User: Which surface does this small binder cover? The target is a DUF6471 domain-containing protein from Gammaproteobacteria.

Target sequence: MPKKDPSISQEIESLLVVSKMEWKETLKNWLPAYIKRAGLDHETLSNQLWEQFNVRQKTTNLRSKFSQGTVDGQLLMQILLLCNQQVNLTEISECYERAKMKVRDSSLRDEIEC

Starting binder: STRKERFKRLFVRFLMMVKEQQGGSLSKSDIALLFSMWVTMFLNGANNPDDADADDEEVKASDFSVQEYQDQF

The predicted pose of the binder on its target:
């Protein structure tokens, strides 16, 4: 049974290079809706991050990170644990597919306008 | 503990939560999707100057193995 494959490692690196903009766009669209469905606003989330994780994130920082899709992986996990809501994997996948199309279309537009 | 070790523990906690939500199983494709998201967002944070825990050693995608989690779950 093969345990490791160099092509898998290369595939992961290629995915990360290609997918960075797609994941930023995905989280920009998905995460705020998820938090809202959990019944949390930015102030409540900021307070709970402090109370539960000793993490200091001001409300204005959270708002900016959600609007830009720049929540880092540790903060993302802490937020998802606080929301305690079912994570819909189909919804995430659909957001990612739309983000892929948006990133591709932006690349094509840039080529044409040059 | 290091940032990589904390990240890996948080990701395992996240996968356990989603596994429970999905009725006790995660497919290999689900794990791959979530792994891609998680590693991408971690690497973004590793280069973020407001990360107080940074050791400043460069963190690469090759430091992570999706197979480790697919084997575990």
């Amino acid at each position: 049974m093969p345990k490791k494959d160099p092509s898998i490692s290369q595939e992961i690196e290629s995915l990360l290079v290609v997918s960075k903009m797609e994941w930023k766009e995905t989280l920009k669209n998905w995460l705020p809706a998820y938090i809202k469905r959990a019944g949390l606003d930015h102030e409540t989330l900021s307070n709970q991050l402090w109370e539960q994780f000793n993490v200091r994130q001001k409300t204005t920082n959270l708002r900016s990170k959600f609007s830009q899709g720049t929540v880092d992986g540790q903060l993302l996990m802490q937020i998802l644990l606080l929301c305690n809501q079912q994570v819909n994997l189909t919804e995430i996948s659909e957001c990612y597919e739309r983000a892929k199309m948006k990133v591709r279309d932006s690349s094509l537009r840039d080529e044409i306008e040059c | 503990s290091t940032r990589k070790e904390r990240f890996k523990r948080l990701f395992v906690r996240f996968l356990m939560m989603v596994k429970e939500q999905q009725g006790g199983s995660l497919s290999k494709s689900d794990i791959a999707l979530l792994f891609s998201m998680w590693v991408t967002m971690f690497l973004n944070g590793a280069n973020n100057p407001d990360d107080a825990d940074a050791d400043d050693e460069e963190v690469k995608a090759s430091d992570f193995s999706v197979q480790e989690y697919q084997d575990q779950f």

Advisor: It covers a largely helical, hydrophobic patch. The binder's first helix lies over target M77, L80, L81, V87 and L89, and its second runs past target L16, K20, W23, L27 and L76. All the structures and binding effects here are computed, with none measured in a laboratory.

User: Binder R13, in the first helix, rests against target L81. What does R13N do?

Advisor: The swap is predicted to be harmless, with no gain. The shorter asparagine leaves L81 and only grazes target M77, while binder M17 picks up target M77 and L80, perhaps compensating. The starting binder remains the working design.

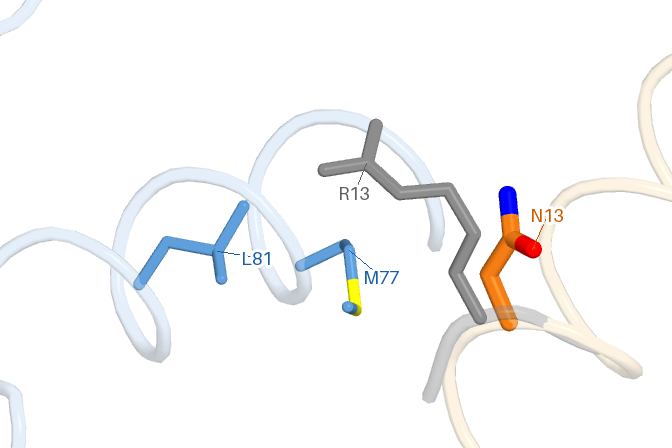
R13N beside target M77 and L81, with the old side chain gray, the new one orange and target residues blue. Dashes in these pictures mark polar contacts in a single prediction; only those that persist from model to model count as bonds in the text.

User: Binder L43, in the second helix, just brushes target L16. How does L43R fare?

Advisor: It is predicted to bind better and becomes the working design. Arginine finds no lasting partner, but the binder shifts, bringing its F14 onto target L76 and its M17 onto target M77 and L80. A polar residue may suit this mostly unburied position better than leucine, though no direct contact explains the gain.

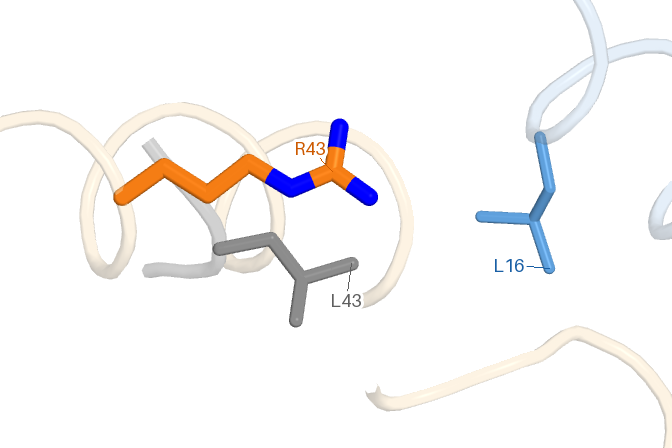
L43R with target L16.

User: Binder N44 now hydrogen-bonds to the backbone of target G69 and V71 and lies against T70 and D72. What about N44Y?

Advisor: Predicted binding is about the same, so N44 stays. The binder moves again, and tyrosine settles against target L16, V17 and K20. Its broad ring may recover in packing what is lost in hydrogen bonds.

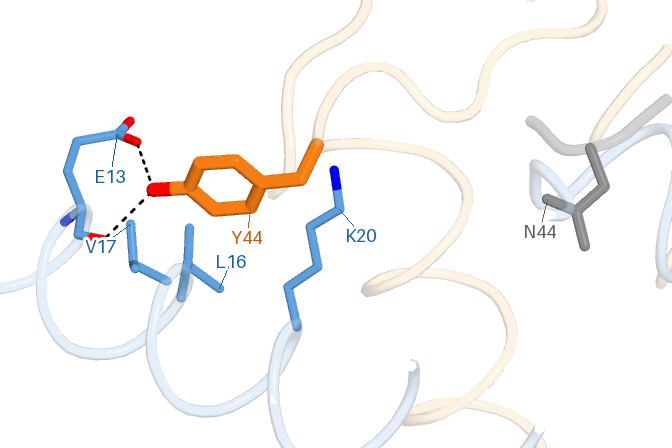
N44Y near target E13, L16, V17 and K20, with the old binder laid onto the new pose.

User: Binder L33, in the second helix, sits against target W23 and S93. What happens with L33V?

Advisor: This mutant is strongly disfavored by the calculation and is dropped. Valine still meets W23 but no longer reaches S93, and the backbone hydrogen bond between binder M41 and target G73 disappears. A shorter side chain that branches close to the backbone probably fills this space poorly, unsettling the helix.

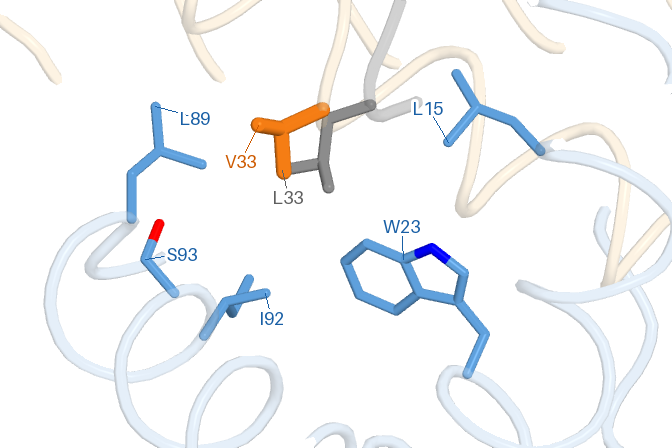
L33V among target L15, W23, L89, I92 and S93.

User: Binder W38, further along that helix, lies on target G73 and M77. What does W38G do?

Advisor: It is predicted to strengthen binding and joins L43R in the working design. Glycine hardly meets M77, but the binder repositions: its F7 takes over target G73 and M77, and its L10 reaches target Q74, while its M17 leaves target M77 and L80. The bulky tryptophan may have been keeping the early part of the first helix off this surface.

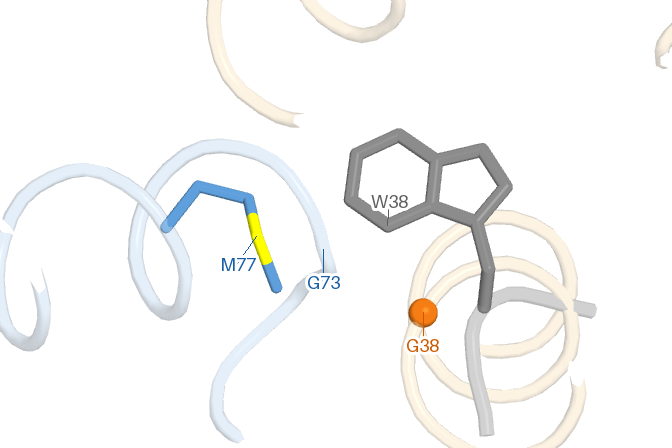
W38G with target G73 and M77.

User: Binder Q22, in the first helix, touches target L89. And Q22N?

Advisor: The calculation finds little difference, and Q22 is kept. The shorter amide only skims target Q86, while binder L33 gains contact with target L89, so that leucine stays covered.

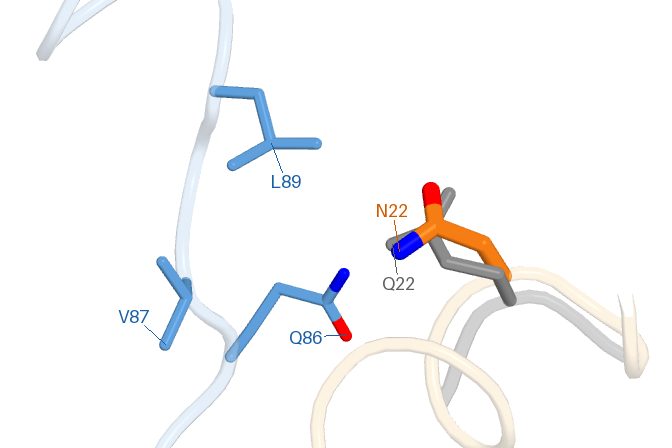
Q22N near target Q86, V87 and L89.

User: Binder S36, in the second helix, contacts target L15 and W23 and hydrogen-bonds to the tryptophan. How does S36T compare?

Advisor: It is predicted to be neutral and is not adopted. Threonine keeps both packing partners but loses the hydrogen bond, which suggests that bond contributes little.

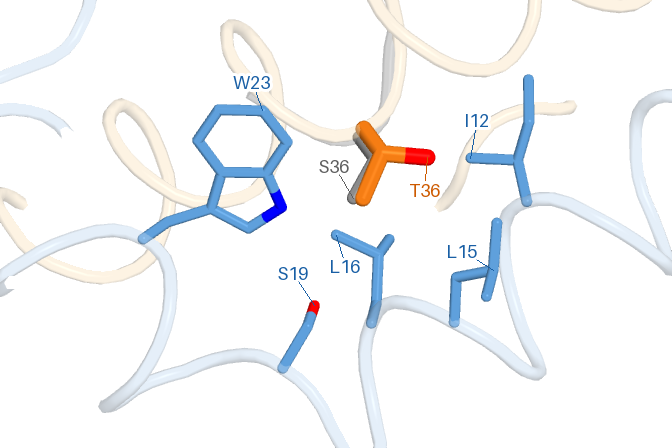
S36T among target I12, L15, L16, S19 and W23.

User: Binder R6, early in the first helix, leans on target Q74 and hydrogen-bonds to it. What does reversing the charge with R6E do?

Advisor: Predicted binding hardly moves, so R6 remains. Glutamate still lies against Q74 without the hydrogen bond. Since that partner is uncharged, the sign of the charge may matter little.

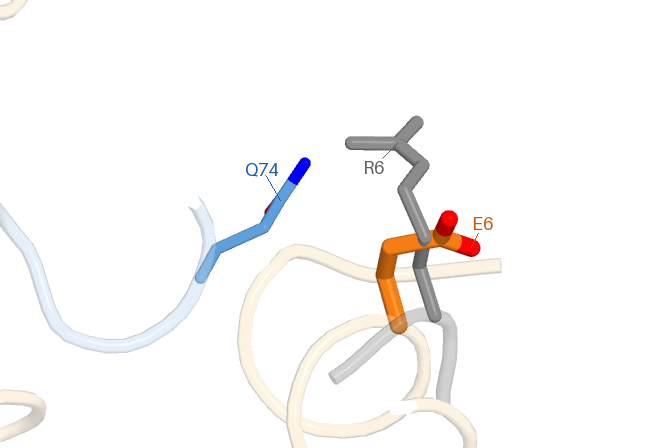
R6E with target Q74.

User: Binder R43 now grazes target L16. What about R43Q?

Advisor: The mutant is predicted to bind about as well, and arginine stays. Glutamine makes only a glancing contact with target V18. The earlier gain therefore seems to owe more to replacing leucine with something polar than to a positive charge.

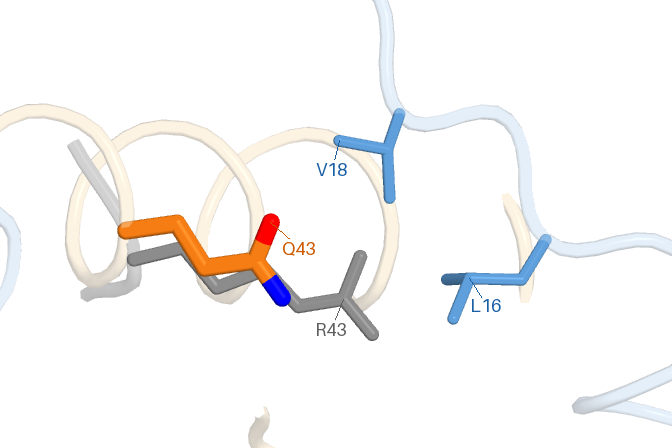
R43Q near target L16 and V18.

User: Binder L34, in the second helix, presses on target L89. How does L34M do?

Advisor: It is predicted to be harmless but no better, so L34 is retained. Methionine covers L89 too, and one medium-sized hydrophobic side chain can plausibly stand in for another here.

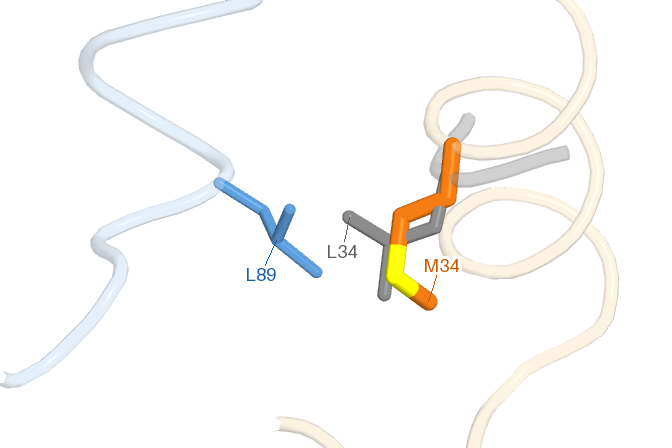
L34M with target L89.

User: Binder M37, one turn on, lies against target W23 and L76. What happens with M37W?

Advisor: It is predicted to bind far worse and is set aside. Tryptophan touches target W23, T26, L27, W30 and I92, but loses L76. Wider contact need not mean a better fit: the rigid ring probably cannot follow a recess that flexible methionine can.

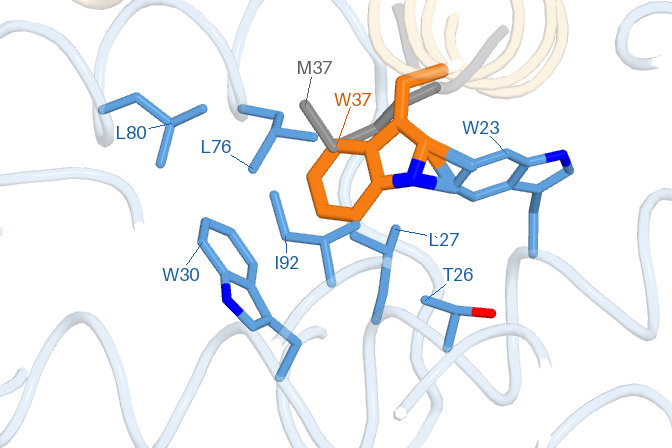
M37W among target W23, T26, L27, W30, L76, L80 and I92.

User: Back at binder S36, with its contacts to target L15 and W23, what does S36Q do?

Advisor: The calculation shows no real preference, and serine stays. Glutamine keeps the packing and hydrogen-bonds to target Y96 instead of W23. There seems to be room for a longer polar side chain, without any reward for it.

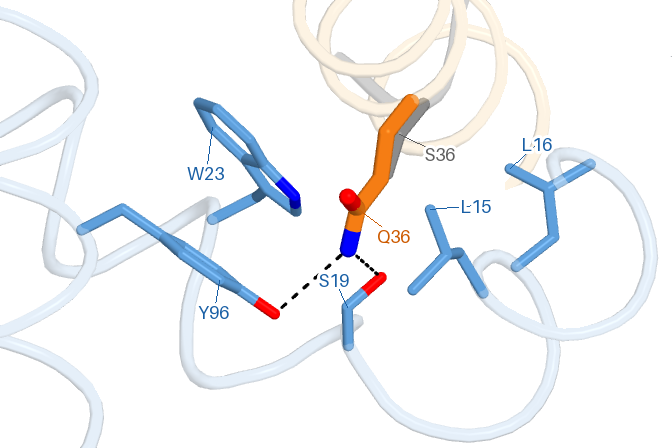
S36Q among target L15, L16, S19, W23 and Y96.

User: Binder A32, in the second helix, touches target E11. And A32L?

Advisor: The predicted effect is negligible, so alanine remains. Leucine reaches target I12 and L15, but binder F35 loses its contact with target I12. One hydrophobic contact may simply be replacing another.

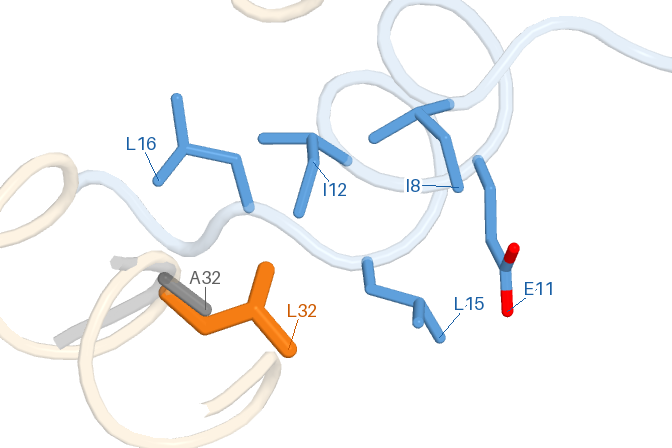
A32L near target I8, E11, I12, L15 and L16.

User: What about M37F, which puts phenylalanine where binder methionine meets target W23 and L76?

Advisor: This swap is predicted to be very harmful, and M37 is kept. Phenylalanine touches W23 but loses L76. Binder L33 and S36 also come away from target W23, and L33 from target I92. Both aromatic replacements give up L76, supporting the idea that this site needs a slim, flexible side chain.

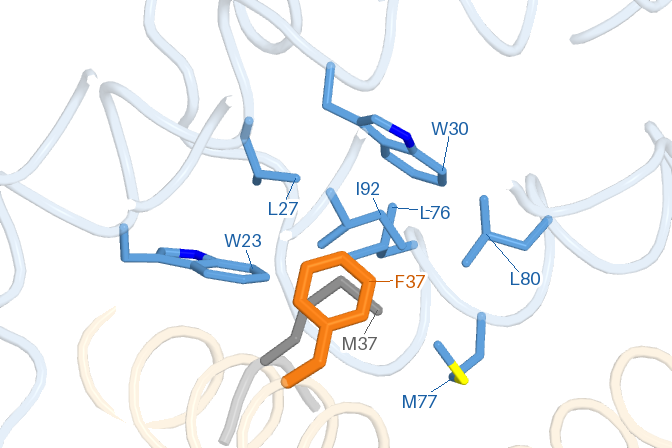
M37F among target W23, L27, W30, L76, M77, L80 and I92.

User: Binder F14, in the first helix, covers target M77 and L80. How does F14T fare?

Advisor: Binding is predicted to stay much the same, and F14 remains. Threonine still touches both residues, while binder M17 moves onto target L80 and L81. That neighbor may make up for the missing ring.

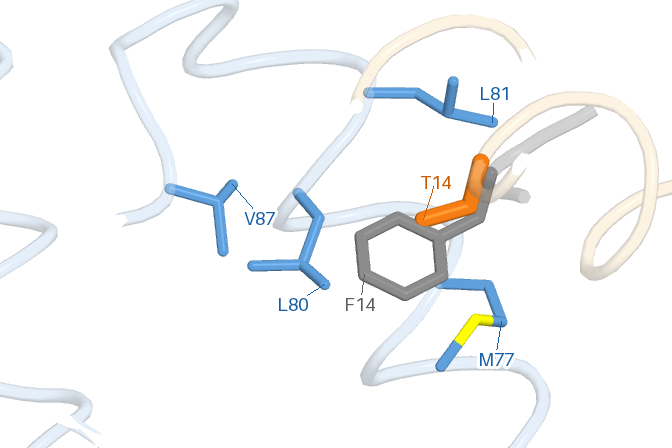
F14T near target M77, L80, L81 and V87.

User: Binder R13 still rests on target L81. What does R13L do?

Advisor: It is neither favored nor disfavored by the calculation, so arginine stays. Leucine keeps the L81 contact, and binder M17 joins it there. With asparagine also tolerated, this position seems to demand no particular chemistry.

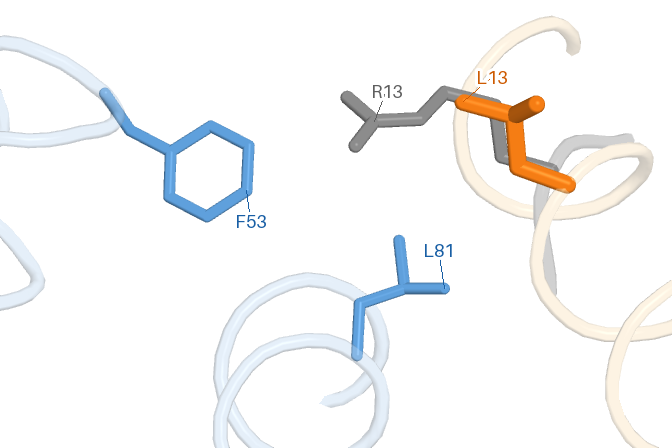
R13L with target F53 and L81.

User: Binder S36 packs against target L15 and W23, with its hydroxyl bonded to the latter. What happens with S36A?

Advisor: It is predicted to be harmless and is not carried forward. Alanine keeps only the W23 packing. Along with threonine and glutamine, it suggests that touching this tryptophan is enough, with no hydrogen bond required.

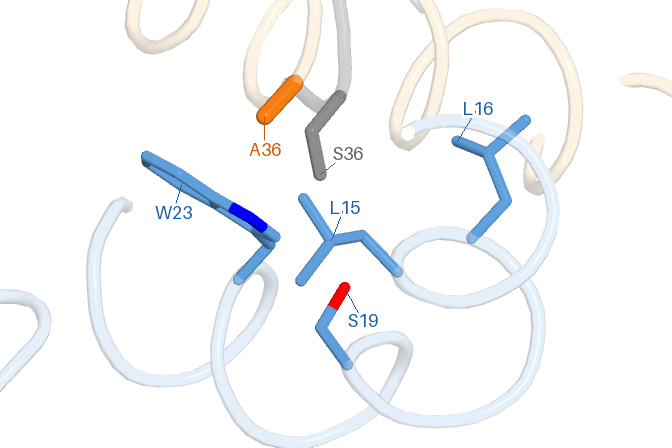
S36A among target L15, L16, S19 and W23.

User: Binder V12, in the first helix, has no consistent contact with the target. What about V12R?

Advisor: It is predicted to be helpful and enters the working design. Arginine has no lasting target contact either, though binder M17 gains one with target L81. The contacts do not clearly explain the result. Arginine generally suits a helix and an exposed surface better than valine, so it may steady the binder itself.

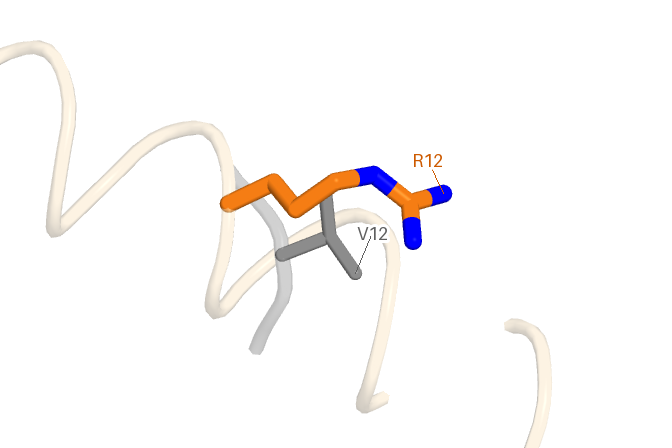
V12R, with no target residue close enough to be drawn.

User: Binder N44 now lies against target K20. What does N44D do?

Advisor: Predicted binding is essentially unchanged, and asparagine stays. Aspartate forms a salt bridge with K20, and binder D50 forms one with target K65. However, binder V39 leaves target L16 and binder M41 leaves target L76, so lost packing may cancel the new charge pairs.

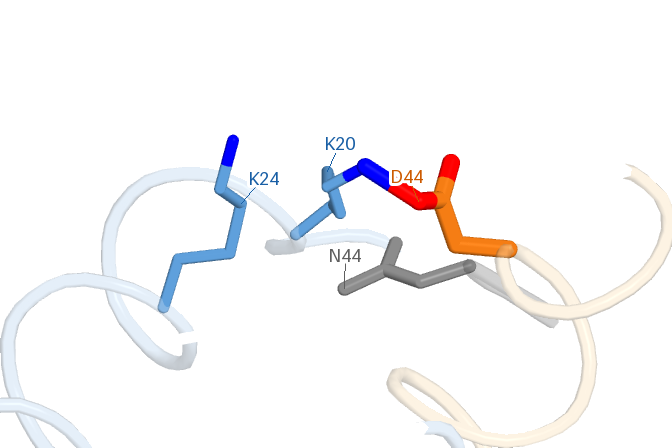
N44D with target K20 and K24.

User: Which design comes out best overall?

Advisor: The V12R/W38G/L43R mutant, which is predicted to bind far better than the starting binder and has a confidently modelled interface.

Final binder: STRKERFKRLFRRFLMMVKEQQGGSLSKSDIALLFSMGVTMFRNGANNPDDADADDEEVKASDFSVQEYQDQF

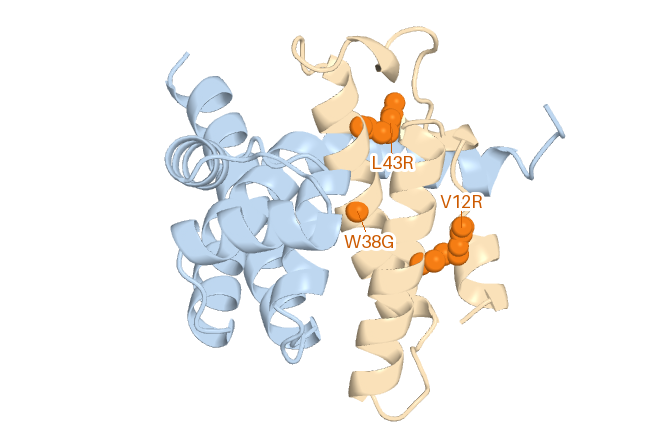
The whole final complex, with the target pale blue, the binder pale orange and the side chains that differ from the start as orange spheres.

User: What does this target want from a binder?

Advisor: The predictions favor two helices laying well-fitted hydrophobic side chains across its surface. On the second helix, the most sensitive positions tested are binder L33, against target W23, I92 and S93, and binder M37, against target W23 and L76. They favor leucine's reach at 33 and methionine's flexibility at 37. Binder M41, which was never swapped, adds packing on target W23, L27 and L76 and a backbone hydrogen bond with target G73. Leucine or methionine at binder position 34 covers target L89.

On the first helix, binder F7, L10, F11 and F14 gather around target M77, although threonine can also serve at 14. Binder V18 meets target V87 and L89, and binder Q21 hydrogen-bonds to the backbone of target Q85 and V87. Glycine is favored over tryptophan at binder position 38, apparently because it makes room for this helix.

Where there is little or no target contact, the predictions favor polar side chains on the binder: arginine at 12, and arginine or glutamine at 43. Binder positions 6, 13, 22, 32, 36 and 44 tolerate the swaps tried, and new hydrogen bonds or salt bridges there bring no predicted gain. The changes to avoid are shortening binder L33 to valine and putting an aromatic ring in place of binder M37.